# Nanobody design against lasso peptide biosynthesis B2 protein

Target, the B2 protein of a Bacteroidota bacterium: MSSRNPVGRFFSLSAKEKKLFAEMALLVLWADVLTLFPLRYYKRCIEHVSSRKTENEEEFIRLVKKTLSRIRKYWFKEISCLAFSVATKKLLIRHGIPCILCIGLKKDNNRLSAHAWTYYKDIILTGYIPSESYTLIATL

Starting nanobody, numbered sequentially rather than by an antibody scheme: EVQLQASGGGLVQAGGSLRLSCAASRSGLSNWVFGWYRQAPGKQRELVASIWDETPGLYPDSVKGRFAISRDNAENTVYLQMNSLKPEDTAVYYCNTIGFGGREFWGQGTQVTVSS

Folding the sequences together gives this model.
């Protein structure tokens, strides 16, 4: 059951939390549109890690995880796993943090589906369910 | 609905080459994963090549360096170039496409037979 007062919950967030939520929200909108197009049109936008430095990466990653959860809970529509993972990768590289976007195949009850996830070092940020079996197809 | 038509199979001597084609009935599938699979008699179907947009995936060791997948988005066609063919490559080859969200479509198989 989603919160009854999402506007009030947003305004109770710290300034840092609000700023990151707003940045991620814009990136989700951007990715939702761009991932309708072939990868070659937006690949360069997600390849290069910014020279920006983040002083405490572990704390930042914790904040990112909370922000991703908030976006997923309160977003006005379903976000495709590809768009969400592309947006997450873009968020991290904008903050100078390298990460990897994966494309794989998932098998569920003899059905295959394409799936996307993004991870930072050994931490999966989006899209991956550990109890499921995936075949890796591509990384960026 | 997506229909896939695989073609290009046939009989070839060991060391020869074949090029398989998989034509998709519609455009706009650039974010879908296309794959080539093969199934020999009495064996399980195995993935031999995959491609997302224009980026090929990893090849299994049994075909690496000999098979190459490519894609022509203008013609909605995916190709499998098979070189240095061996008798153990004899199988029915299938193409498929798999989208995000659990949709998958398969083409009919095309027989590849490699004589010694």
């Amino acid at each position: 059951m989603s919160s009854r007062n999402p506007v009030g919950r947003f305004f109770s967030l710290s300034a840092k939390e609000k700023k990151l939520f707003a940045e991620m929200a814009l990136l989700v909108l951007w990715a939702d549109v761009l991932t309708l197009f072939p990868l070659r049109y937006y690949k360069r936008c997600i390849e290069h890690v910014s020279s920006r430095k983040t002083e405490n990466e572990e704390e930042f990653i914790r904040l990112v995880k909370k922000t991703l959860s908030r976006i997923r809970k309160y977003w006005f529509k379903e976000i495709s796993c590809l768009a969400f993972s592309v947006a997450t990768k873009k968020l991290l590289i904008r903050h100078g943090i390298p990460c990897i976007l994966c494309i794989g195949l998932k098998k569920d009850n003899n059905r295959l589906s394409a799936h996307a996830w993004t991870y930072y070092k050994d931490i999966i940020l989006t899209g991956y369910i550990p109890s499921e079996s995936y075949t890796l197809i591509a990384t960026l | 609905e997506v229909q896939l038509q695989a073609s290009g199979g046939g009989l070839v001597q060991a060391g020869g080459s074949l090029r398989l084609s998989c034509a998709a009935s519609r455009s706009g599938l650039s974010n879908w994963v296309f794959g080539w699979y093969r199934q020999a008699p009495g064996k399980q179907r195995e993935l031999v090549a995959s491609i997302w947009d224009e980026t090929p995936g990893l090849y299994p060791d049994s075909v690496k360096g000999r098979f190459a997948i490519s894609r022509d988005n203008a013609e909605n066609t995916v190709y499998l170039q098979m070189n240095s063919l061996k008798p153990e490559d004899t199988a029915v080859y299938y193409c498929n496409t798999i989208g995000f969200g659990g949709r998958e479509f398969w083409g009919q198989g095309t027989q590849v037979t490699v004589s010694s």

All structures and binding outcomes here are computed predictions, and none comes from an experiment.

## CDR1 and the target's P38 loop

The first design makes the edit S30P in CDR1, where the serine rests against the target's P38. In silico, it performs about as well as its parent, the starting nanobody, and is not kept. Proline reaches the target's L36 and F37 as well as P38, and the binder's N31 gains a hydrogen bond to target Y42. In CDR3, however, I98 leaves target L105 and E104 loses contact with target L112, so gains and losses may cancel.

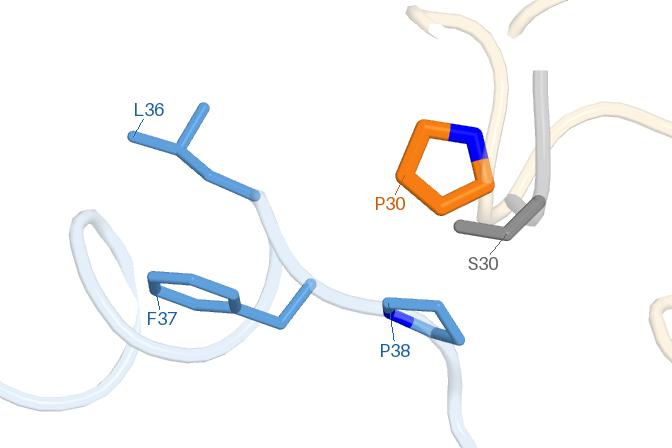
S30P beside target L36, F37 and P38, with the old side chain in gray, the new one in orange and target residues in blue. These views use one predicted model apiece and draw its polar contacts as dashes; the discussion ignores those that don't recur across predictions.

## CDR3, the pocket at L82 and the strand at A114

F100N replaces a CDR3 phenylalanine that sits among the target's C81, L82, I103, A114, H115 and A116. By the model, this design is far less likely to bind than the parent. It has no reliable pose from which to read contacts. A small polar amide probably cannot fill this largely hydrophobic pocket.

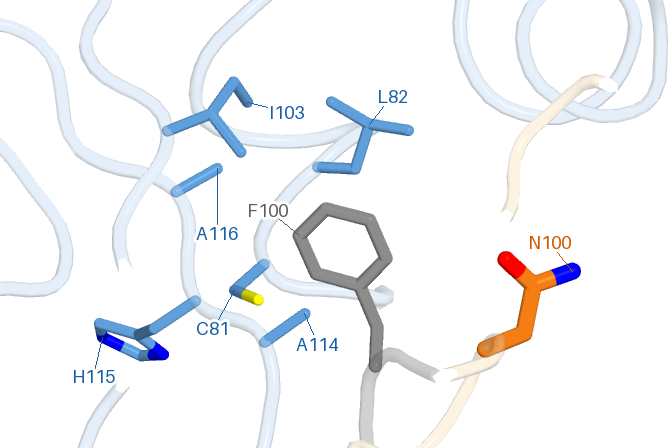
F100N laid onto the parent's pose, with target C81, L82, I103 and A114 to A116.

F100R puts arginine in place of the same pocket-filling ring. It underperforms the parent in silico by a wide margin, and its placement on the target is uncertain. Arginine has ample bulk, so the likely problem is burying a charge with no acidic partner in the pocket.

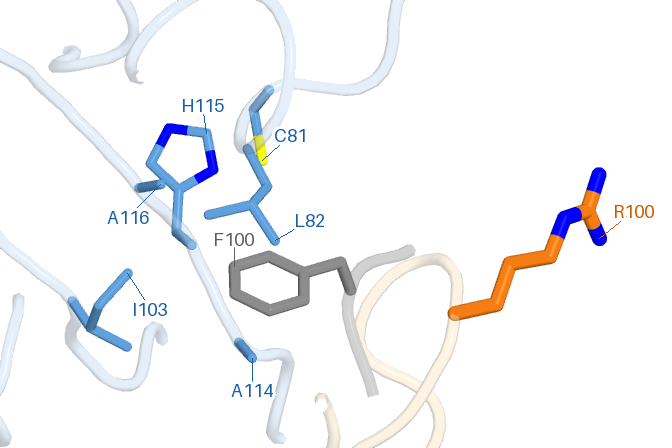
F100R overlaid on the parent's pose, among target C81, L82, I103 and A114 to A116.

The next design is W32Y+G99N. In CDR1, W32 has no consistent contact with the target, while G99 in CDR3 forms a backbone-to-backbone hydrogen bond with target A114. The pair is computed to be unfavorable. Neither new residue holds a steady contact, the binder's I98 loses target L105 and A114, and its N31 loses the bond to target F37 while settling against T35. Glycine may permit a backbone shape that suits the target strand, but W32 could also support CDR1, and the two edits cannot be separated.

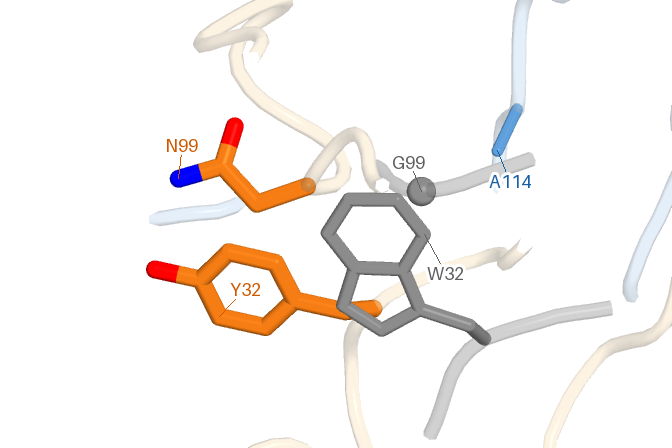
W32Y+G99N, shown with target A114.

I98F enlarges a CDR3 side chain that lies against the target's L105, L112, S113 and A114. The design underperforms in silico, and the model cannot place it with confidence. Phenylalanine is still hydrophobic, which suggests that its ring is too large or the wrong shape for this spot.

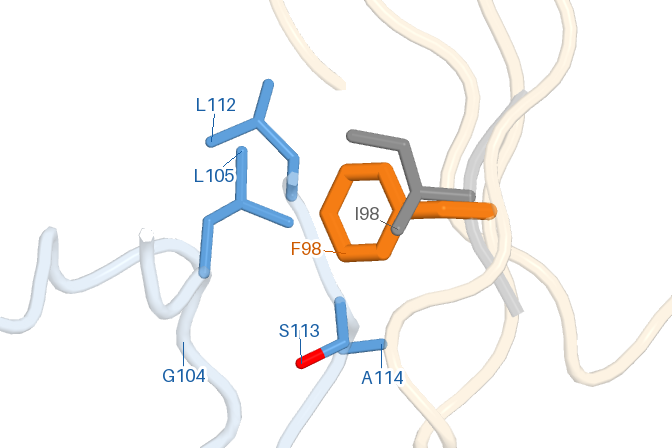
I98F superposed on the parent's pose, near target G104, L105 and L112 to A114.

E104M changes the CDR3 glutamate that touches target L112 and hydrogen-bonds to its backbone. This edit is computed to be strongly unfavorable and yields no dependable pose. Methionine may lack the polar group needed here. That explanation is incomplete, since the S30P design loses the same contacts at no clear cost.

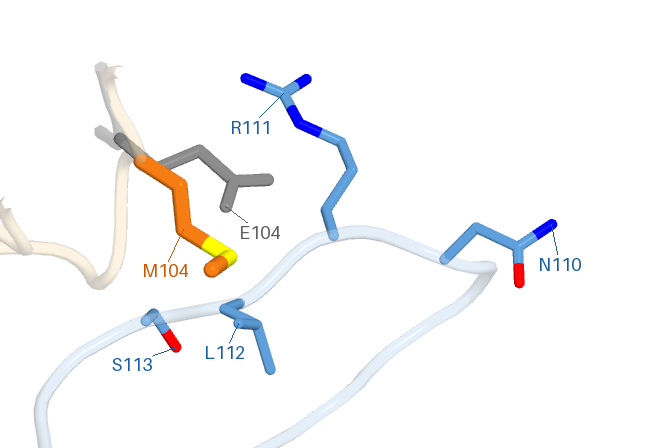
E104M set on the parent's pose, next to target N110, R111, L112 and S113.

## CDR2 at L39 and R40

In D53N+N96I, the CDR2 aspartate being replaced rests on target L39 and forms both a salt bridge with R40 and a hydrogen bond to its backbone. The binder's N96, at the base of CDR3, only grazes target L112. This design outperforms the parent in silico and becomes the new parent.

N53 stays on target L39 and bonds to its backbone, giving up the links to R40, while the binder's N31 gains a hydrogen bond to target Y42. I96 still makes only glancing contact. A neutral amide may sit more easily beside the leucine, or isoleucine may steady CDR3, but neither edit is tested alone.

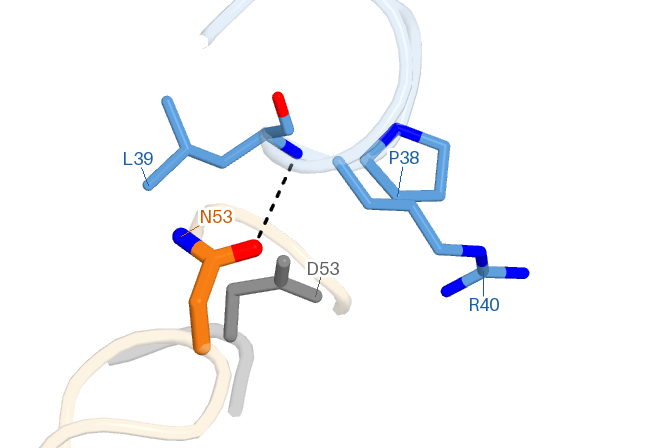
The D53N edit with target P38, L39 and R40.

## Along the target's strands

I98V trims one carbon from the CDR3 residue that contacts target L105, L112, S113 and A114. The model rates the design more likely to bind, and the edit is carried forward. Valine keeps all these neighbors, while the binder's V33 and S50 draw away from target I137. The contacts do not explain the gain, although this result and I98F together suggest a tight space that suits a compact side chain.

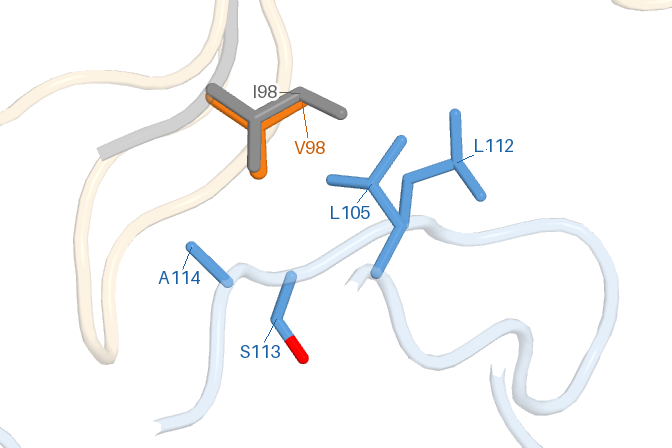
I98V against target L105, L112, S113 and A114.

F100M swaps the ring in the pocket around target C81, L82 and I103 for a flexible thioether. The edit is computed to be roughly neutral, and the parent keeps phenylalanine. Methionine retains the pocket contacts except A116. The binder's V33 returns to target I137, and its G101 gains a backbone hydrogen bond with target A114. Hydrophobic bulk appears to matter more here than aromaticity.

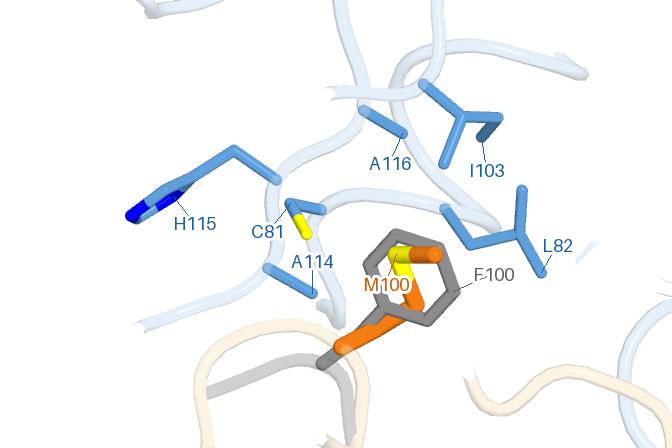
F100M among target C81, L82, I103 and A114 to A116.

T55G+F100E removes a CDR2 side chain that touches target A138 and replaces the pocket phenylalanine with an acid. The design is much less likely to bind, by the model, and no trustworthy pose emerges. A buried glutamate is the probable cause, given the asparagine and arginine results, though T55G may contribute.

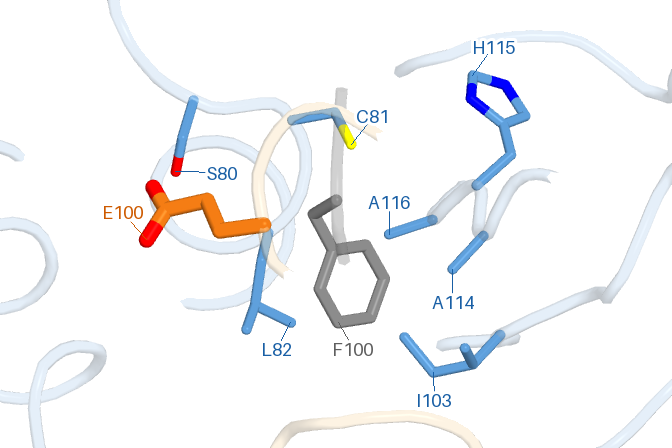
F100E laid onto the parent's pose, with target S80 to L82, I103 and A114 to A116.

S50L alters a CDR2 serine that now only brushes target I137. Computed to be favorable, this design takes over as the parent. Leucine lies against both L105 and I137 of the target. The binder's V33 also regains I137, and its E54 picks up contact with target L39 and a hydrogen bond to the R40 backbone. The larger nonpolar side chain plausibly covers a hydrophobic patch that serine leaves open.

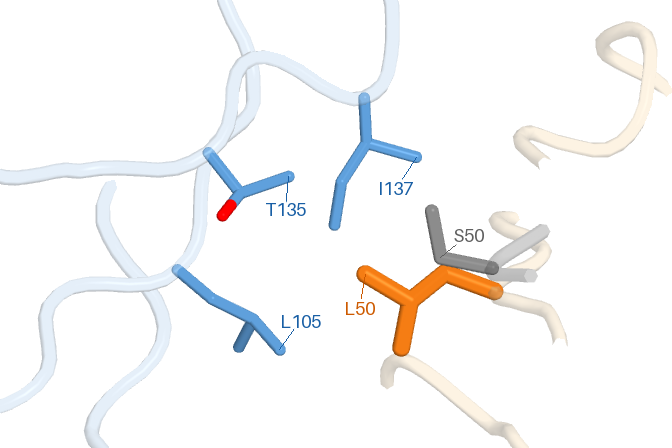
S50L near target L105, T135 and I137.

F100M is now made in the parent carrying L50, where phenylalanine still occupies the same pocket. In silico, the two designs are about level, so F100 stays. Methionine reproduces all the ring's contacts, including target A116. The binder's E54 trades contact with target L39 for a salt bridge with R40, and E104 gains a backbone hydrogen bond with target L112 as G99 loses its bond to A114. Again, the pocket seems to accept either large hydrophobic residue.

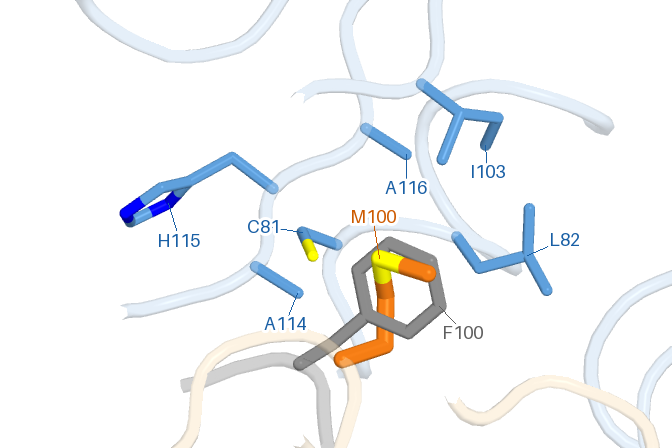
F100M in the L50 background, with target C81, L82, I103 and A114 to A116.

## The rim and the adjoining strand

S30Q lengthens the CDR1 residue that leans on target P38. By the model, the design is about as likely to bind as the parent, which is retained. Glutamine touches P38 and adds nothing else. Together with the proline result, this points to a tolerant edge position.

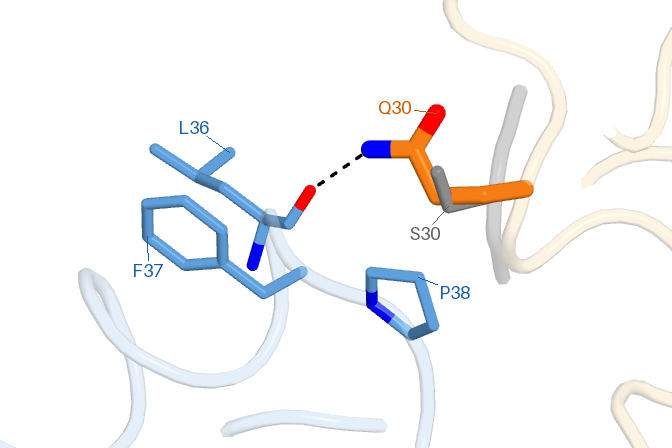
S30Q beside target L36, F37 and P38.

N53D+V98I restores two starting residues. In the parent, N53 touches target L39 and bonds to its backbone, and V98 contacts target L105 and L112 to A114. The double reversion underperforms in silico. Both positions keep their contacts, and D53 does not recover its salt bridge. Elsewhere, the binder's N31 loses its bond to target Y42, and E54 loses target L39 and the R40 backbone. The decline fits the earlier preference for valine, but the share due to N53D is unknown.

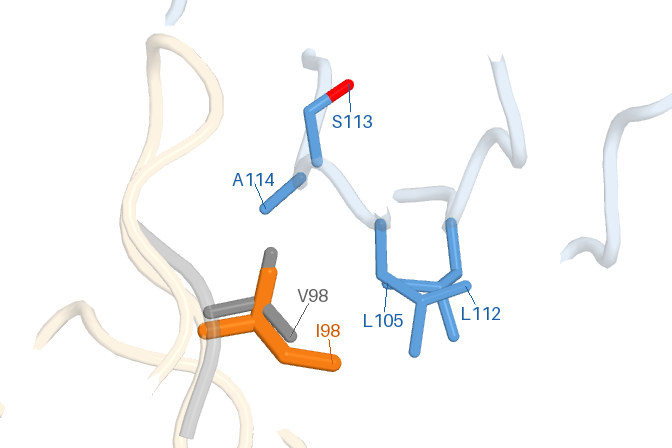
The V98I edit against target L105, L112, S113 and A114.

N53D+E104D changes the asparagine at target L39 and shortens the glutamate that lies against target R111 and L112, bonded to the L112 backbone. The computed effect is close to neutral, and neither edit is adopted. D53 keeps its links to L39 and adds target P38, while D104 keeps its contacts and forms a salt bridge with R111. The binder's E54 gains a salt bridge with target R40 but leaves L39, and I96 settles on target L112. These gains may be offset by the binder's N31 losing its bonds to target F37 and Y42.

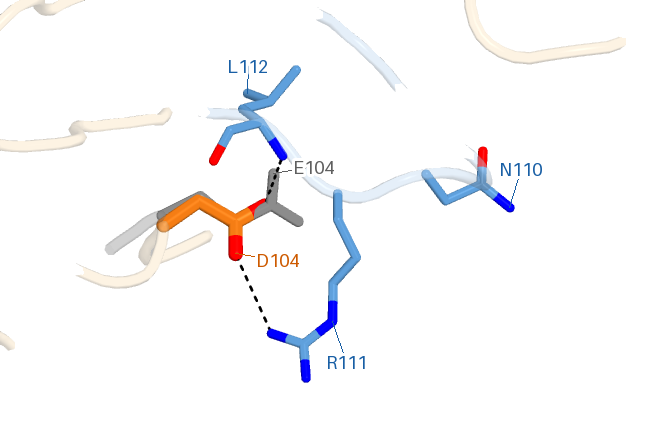
The E104D edit next to target N110, R111 and L112.

## What the target favors

The best design carries S50L+D53N+N96I+I98V. It far outperforms the starting nanobody in silico, and its interface is predicted with confidence.

Final sequence: EVQLQASGGGLVQAGGSLRLSCAASRSGLSNWVFGWYRQAPGKQRELVALIWNETPGLYPDSVKGRFAISRDNAENTVYLQMNSLKPEDTAVYYCITVGFGGREFWGQGTQVTVSS

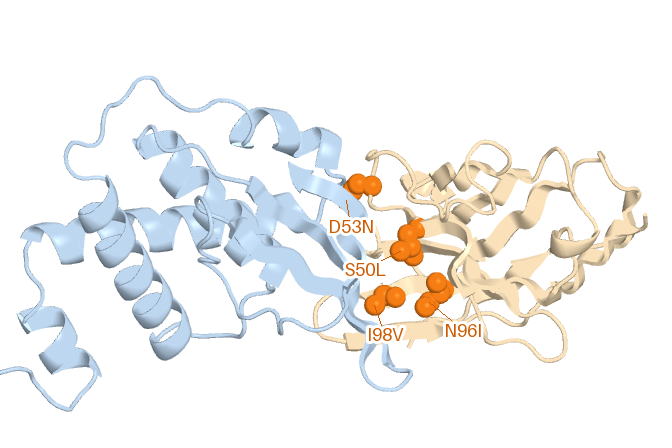
The final complex, with the target in pale blue, the binder in pale orange and side chains that differ from the start as orange spheres.

The predictions favor a hydrophobic center with closely fitted side chains. Binder position 100 needs a large nonpolar residue, phenylalanine or methionine, for the pocket around target C81, L82 and I103. Position 98 does best with compact valine, and position 50 prefers leucine to serine against target L105 and I137. The binder's W52 covers target L39, L82, I103 and L140, and its N31 bonds to the T35 and F37 backbones, though neither is varied here.

Around that center, the favored design bonds to the target's backbone through G99 at A114, N53 at L39, E54 at R40 and E104 at L112. Aspartate also appears acceptable at binder position 104, position 30 is permissive, and designs that add salt bridges bring no net predicted gain. The predictions argue against polar or charged residues at 100, a bulky ring at 98, methionine at 104 and the W32Y+G99N pair.